# Substitutions in a minibinder against a Naumovozyma glutaredoxin-like protein

The target is a glutaredoxin-like protein from Naumovozyma, or possibly one domain of it: MIRNLQSISSKVSIRPFSRASILYKISDIRLTLYSKPNCGLCEEAKEIIQEDILSQEKFKRYKVKLKIVNIDDLKNKKWWIKYCFDVPVLHIENESKKGQLERVFHKMDEKEILDKIEKMR

The starting binder has 72 residues: SFFDFDFDENYEEYLEYFIEVAEKALKKYAEDLSENELLIILEILEEAIEYGDEEAEELYKKFKKILDKKRQ

Predicted structure:
Amino acid sequence: MIRNLQSISSKVSIRPFSRASILYKISDIRLTLYSKPNCGLCEEAKEIIQEDILSQEKFKRYKVKLKIVNIDDLKNKKWWIKYCFDVPVLHIENESKKGQLERVFHKMDEKEILDKIEKMR
Amino acid sequence: SFFDFDFDENYEEYLEYFIEVAEKALKKYAEDLSENELLIILEILEEAIEYGDEEAEELYKKFKKILDKKRQ
Repeated sequence: MIRNLQSISSKVSIRPFSRASILYKISDIRLTLYSKPNCGLCEEAKEIIQEDILSQEKFKRYKVKLKIVNIDDLKNKKWWIKYCFDVPVLHIENESKKGQLERVFHKMDEKEILDKIEKMR
Repeated sequence: SFFDFDFDENYEEYLEYFIEVAEKALKKYAEDLSENELLIILEILEEAIEYGDEEAEELYKKFKKILDKKRQ
């Protein structure tokens, strides 16, 4: 008789989170900055994201990067229509959470960005 | 107005929203638009003209004049 006293169904329903699950969430973060040339706030946003946020160990370890989209490039015309009066715009996405998007507009604030990344968990 | 408009799912709404953006750009920012921005605007206006939008044709002429003046 192969009965375990574990009553398997109850143990299966209560599994603790693993460290691998937590690490995977950090690596799923995608940052995209929509910018244009000759934009002082766009340059400031790049600096805050690259130097103040992505320099933190958790983002460096998992190689989280910033993708920069120049909306003045003809190939990006749909983004120009959407954001031409609003740049810089930062998109914060989690590849593991379909349809989840947080946005930060204009003057970037480190605390606001970090809070929104945490919200993506 | 829809600032969070999804361009991939409704082409007609995309063009209607673009016409509003173009009108605002002409009224407030025409002299500050870069040549690349003018080329973007003109390309999309050509799409709207092919779609049958009469307002797009008038806007096209205005933005074309601005581009031509910049290139002189």

The site centres on the target's helical residues K77, K78 and W80 to Y83, bordered by loop residues such as K36, D72 and F85 and by strand residue R103. The binder meets it with an N-terminal loop and helices 1 and 2. All structures and binding outcomes here are computed, not measured. Each trial modifies the running best, initially the starting binder.

## Trial 1: Y17->A

Binder Y17, in helix 1, rests against target I81. The Y17->A substitution compromises predicted affinity, and the model cannot place the variant reliably. Losing the ring probably removes packing, against the target or within the binder.

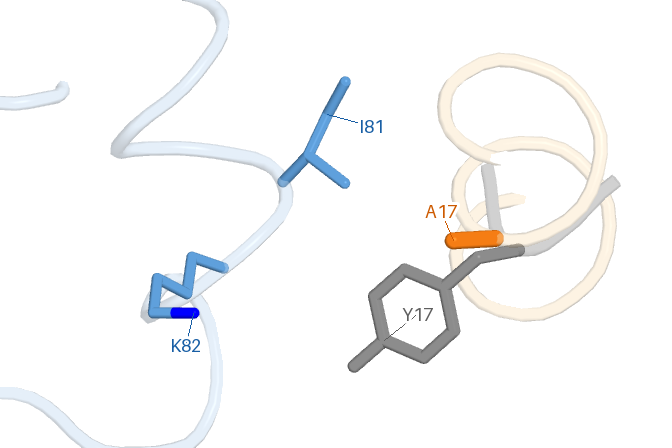
Y17->A near target I81 and K82, with the old side chain gray, the new one orange and target residues blue. Dashes in these pictures mark polar contacts in a single prediction; the text follows the consensus of the predictions, so the two can differ.

## Trial 2: Y17->L and E43->W

Binder Y17 contacts target I81, while E43 in helix 2 lies against target K77 and forms a salt bridge with it. With Y17->L and E43->W, the design is predicted to rank below the running best. No dependable pose emerges. Leucine may replace the ring poorly, or the lost charge pair may matter.

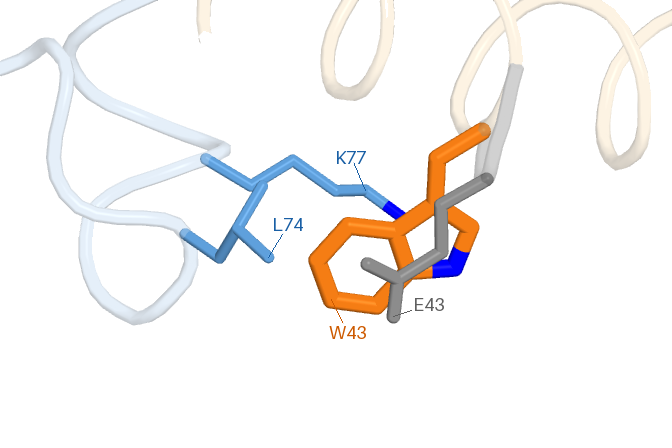
E43->W beside target L74 and K77.

## Trial 3: F7->Y and E47->K

Binder loop residue F7 touches target K78 and I81, and E47 in helix 2 pairs with target K77. With F7->Y and E47->K, predicted binding weakens and the binder's placement becomes uncertain. Repulsion between lysines is plausible, though the added hydroxyl could also contribute.

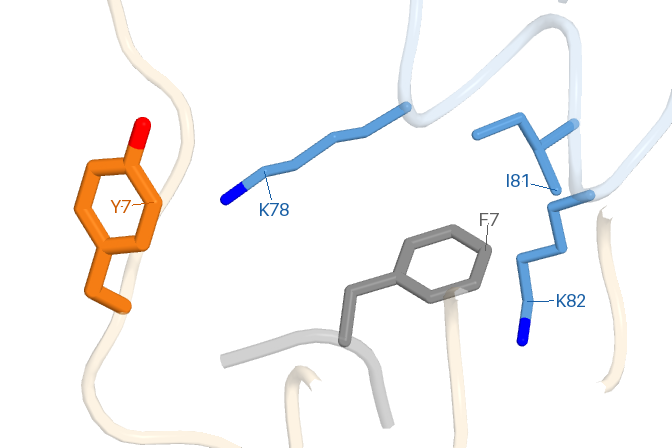
F7->Y laid onto the earlier pose, with target K78, I81 and K82.

## Trial 4: Y17->A and D32->S

In binder helix 1, Y17 contacts target I81, whereas D32 has no consistent target partner. Per the model, binding after Y17->A and D32->S moves downward, without a reliable pose. Y17->A already loses alone, and the serine does not rescue it.

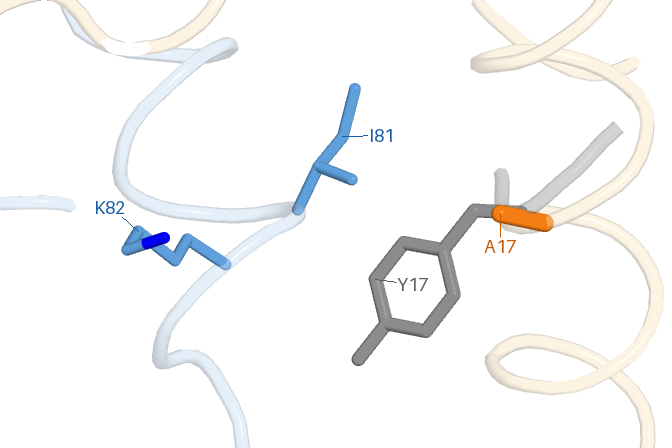
Y17->A beside target I81 and K82.

## Trial 5: E37->A and L39->Y

In binder helix 2, E37 forms a salt bridge with target K36, hydrogen-bonds to target W80, and lies against both that ring and the like-charged target D72. Binder L39 grazes target L74. If E37->A and L39->Y are built in, the binder is expected to be a looser partner. Its pose is unresolved, but losing the glutamate's polar contacts is a reasonable suspect.

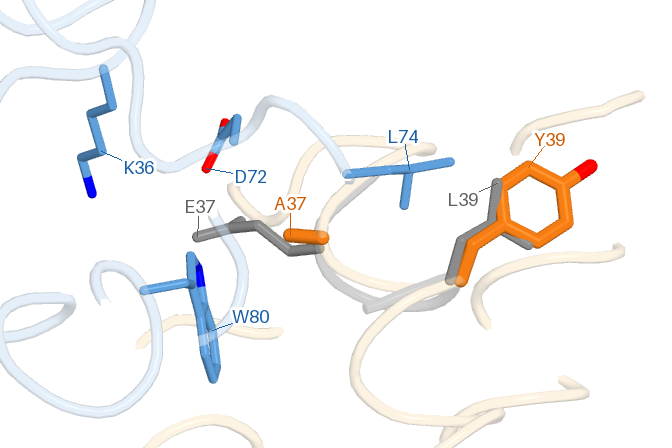
E37->A and L39->Y with target K36, D72, L74 and W80.

## Trial 6: I44->M

Binder I44, in helix 2, sits against target K77 and I81. Here I44->M raises predicted binding and is carried forward. Methionine touches the same residues, so the contacts alone do not explain the gain. Its longer, unbranched chain may fit between them more comfortably.

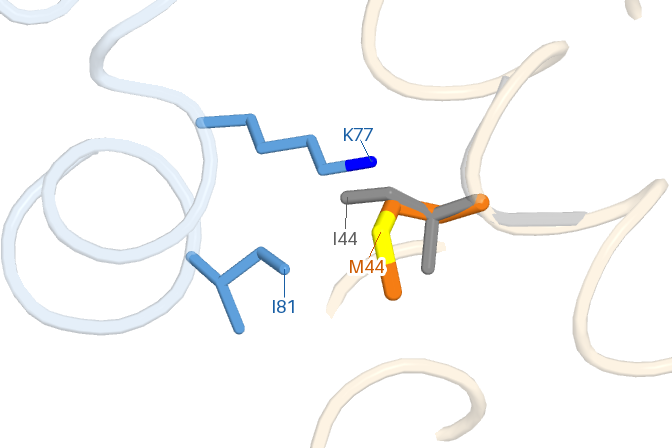
I44->M with target K77 and I81.

## Trial 7: F18->L and K24->R

In binder helix 1, F18 touches target I81 and K24 touches target F85. Together, F18->L and K24->R boost predicted affinity, and both are kept.

The new side chains retain those partners. Elsewhere, binder Y17 and N36 gain hydrogen bonds to the backbones of target I81 and D72, respectively, and N36 reaches target L74. Binder Y14 leaves target I81, while M44 and E47 lose their links to target K77. The benefit may come from this resettling, and neither substitution can be credited alone.

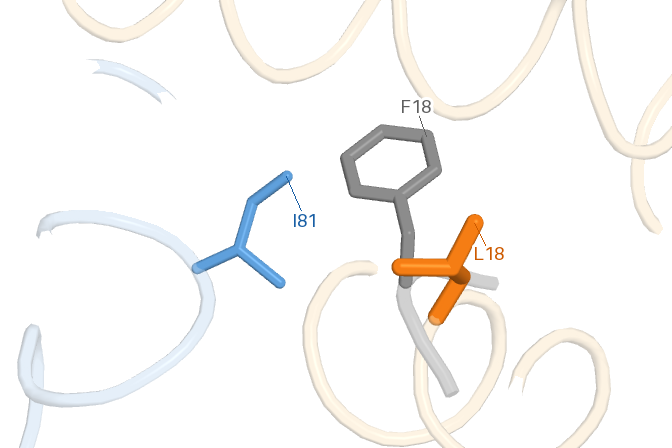
F18->L beside target I81.

## Trial 8: F3->Y

Binder loop residue F3 only brushes target K82. With F3->Y, the design is predicted to rank alongside the running best, so the change is not kept. Y3 makes backbone hydrogen bonds to target K82 and R103, nestles against target Y83, D86 and F105, and hydrogen-bonds to D86. The cost of ordering the loop may offset these new contacts.

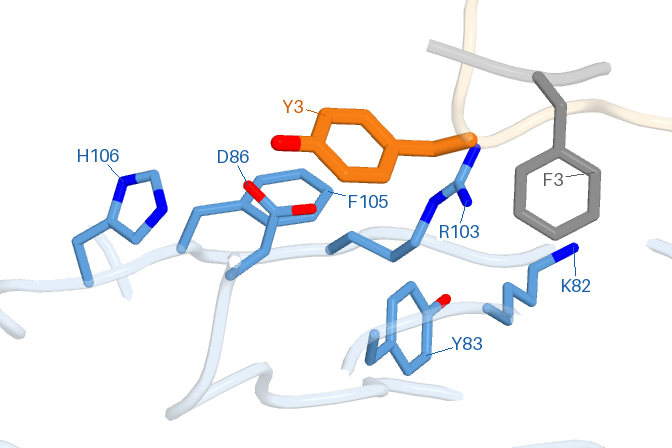
F3->Y, with the old binder laid onto the new pose, near target K82, Y83, D86, R103 and F105.

## Trial 9: E37->D and E43->G

Binder E37 links target K36 and W80, and binder E43 pairs with target K77. With E37->D and E43->G, modelled binding weakens. D37 keeps the salt bridge and hydrogen bond, but G43 has no steady contact. The pose shifts, and the hydrogen bonds from binder Y17 and N36 disappear. The shorter acid, the lost K77 pairing or glycine's poor helix propensity could each be responsible.

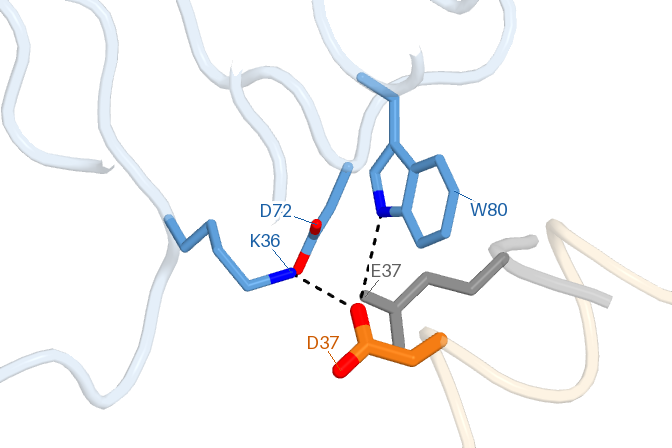
E37->D with target K36, D72 and W80.

## Trial 10: F3->Y and F5->I

In the running best's loop, F3 grazes target K82 and F5 has no stable target contact. Per the model, binding after F3->Y and F5->I moves upward, and both are carried forward.

Y3 again bonds through the backbone to target K82 and R103, hydrogen-bonds to target D86, and lies against target Y83, R103 and F105. I5 only skims target K82, and binder E47 regains its salt bridge with target K77. Since F3->Y alone is neutral, F5->I makes the difference in this background, perhaps because a beta-branched residue favors an extended backbone.

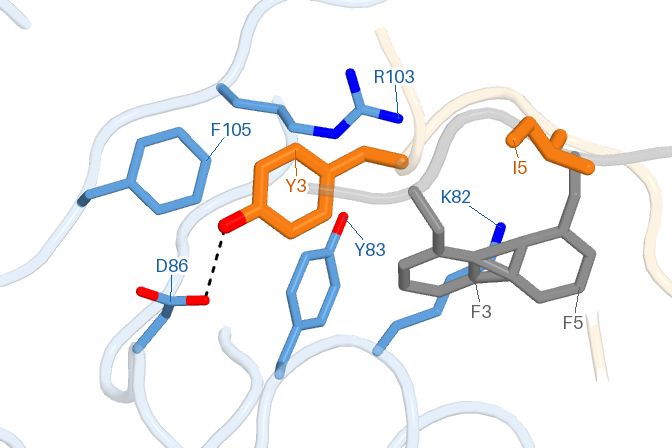
F3->Y and F5->I, with the old binder laid onto the new pose, near target K82, Y83, D86, R103 and F105.

## Trial 11: V21->N and R24->K

In binder helix 1, V21 contacts target W80, I81 and F85, and R24 also leans on F85. If V21->N and R24->K are introduced, the model expects a looser partner for the target.

N21 touches target W80, C84 and F85 and hydrogen-bonds to the I81 backbone, while K24 stays on F85. Binder E37 and I40 lose their packing against target W80. Burying an amide in this nonpolar patch may cost more than its hydrogen bond repays, though losing arginine could also matter.

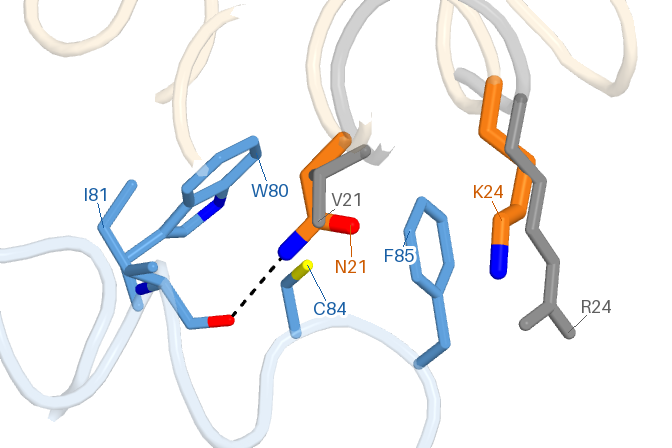
V21->N and R24->K with target W80, I81, C84 and F85.

## Trial 12: E37->V and I41->K

Binder E37 and I41, in helix 2, both touch target W80, and E37 also pairs with target K36. Here E37->V and I41->K lower predicted binding sharply, leaving no trustworthy pose. The likely trouble is that the pair removes a polar anchor while putting a charge where a hydrophobic side chain met tryptophan.

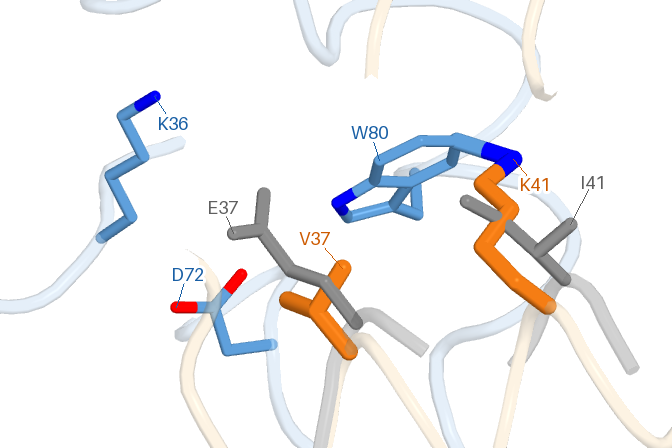
E37->V and I41->K with target K36, D72 and W80.

## Trial 13: L18->S and N36->A

Binder L18 now only grazes target I81, and N36 in helix 2 hydrogen-bonds to the backbone of target D72. The L18->S and N36->A substitutions boost computed affinity and join the running best.

Both new residues make only glancing contact with those partners. Binder I5 gains a backbone hydrogen bond to target K82 and E43 reaches target L74, while V21 leaves target I81. The local contacts do not explain the gain, although alanine may stabilize helix 2.

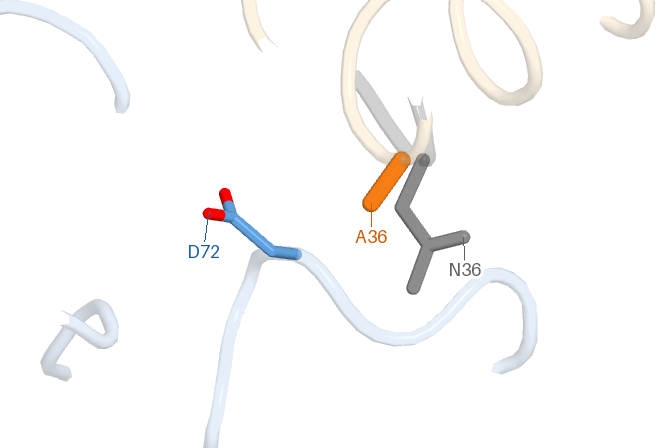
N36->A beside target D72.

## Trial 14: I5->V

Binder I5 makes a backbone hydrogen bond to target K82. With I5->V, the design is predicted to rank level with the running best, so isoleucine stays. Valine preserves the bond, probably because it is also beta-branched and the interaction uses the main chain.

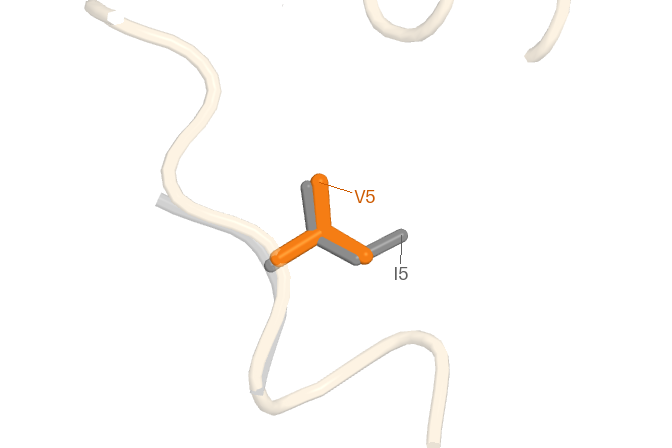
I5->V, with no target residue close enough to be drawn.

## Trial 15: Y17->D and E37->D

Binder Y17 now just brushes target I81, while E37 still links target K36 and W80. With Y17->D and E37->D, predicted binding weakens greatly.

D17 remains a marginal contact and D37 keeps both polar links, but binder Y3 loses its interactions with target K82, Y83 and D86. Every trial replacing Y17 loses, so its ring may support the binder's own shape. However, E37->D also appears in an earlier loss and may share the blame.

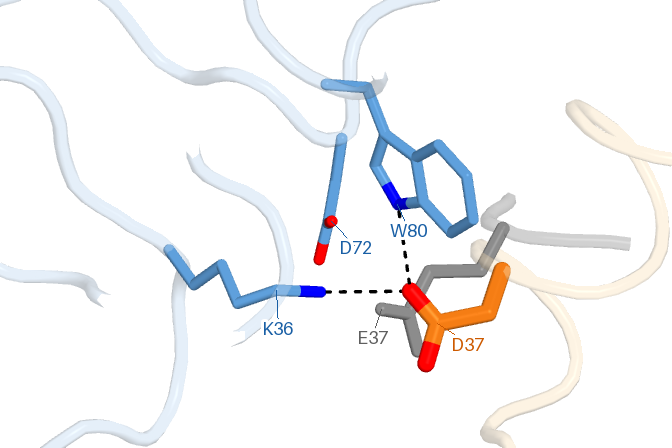
E37->D beside target K36, D72 and W80.

## Trial 16: A25->M and E43->S

Binder A25, in helix 1, scarcely reaches target F85, and E43 touches target L74 and pairs with target K77. Per the model, binding after A25->M and E43->S moves neither up nor down, and neither is kept. M25 covers target W80, C84 and F85, while S43 hydrogen-bonds to K77. Added packing may balance the lost salt bridge, or both effects may be small.

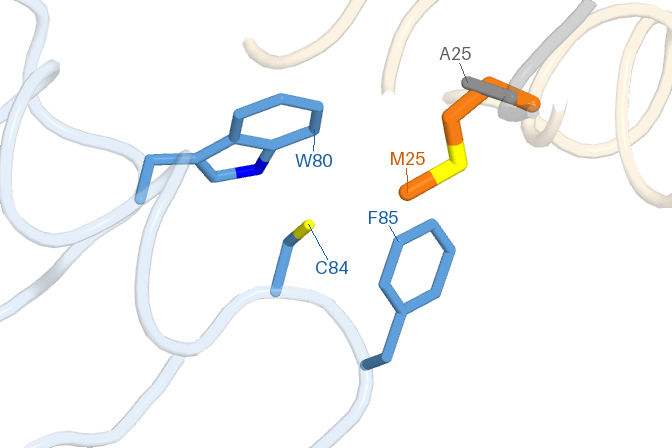
A25->M with target W80, C84 and F85.

## The final design

The overall best comes from trial 13. It carries F3->Y, F5->I, F18->S (by way of leucine), K24->R, N36->A and I44->M. It is predicted to bind far better than the start, with a confidently modelled interface.

Its sequence is: SFYDIDFDENYEEYLEYSIEVAERALKKYAEDLSEAELLIILEMLEEAIEYGDEEAEELYKKFKKILDKKRQ

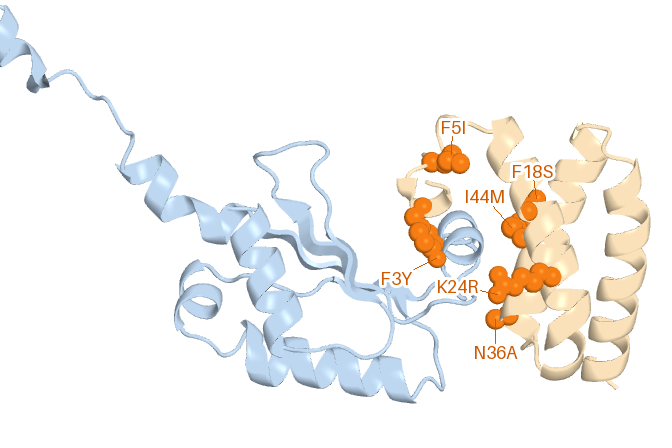
The final complex, with the target pale blue, the binder pale orange and side chains that differ from the start as orange spheres.

## What this target wants from a binder

The predictions favor nonpolar cover for target W80, I81 and F85, supplied by binder F7, Y14, V21, Y29, I40, I41 and M44, with R24 lying against F85. Methionine at 44 is the only substitution that improves the prediction when tried alone. Around this core, binder acids D4, D8 and E37 meet target R103, K78 and K36, respectively, while E43 and E47 meet target K77.

In the binder's loop, the model prefers tyrosine at 3, reaching target D86, together with isoleucine or valine at 5. Small residues at 18 and 36 do well as a pair, and serine at 43 is tolerated alongside methionine at 25.

The predictions argue against replacing binder Y17 or E37, putting polar or charged residues at 21 or 41, glycine at 43, or lysine at 47. Apart from Y17->A, these warnings rest on paired substitutions. Extra contacts alone do not guarantee better predicted binding.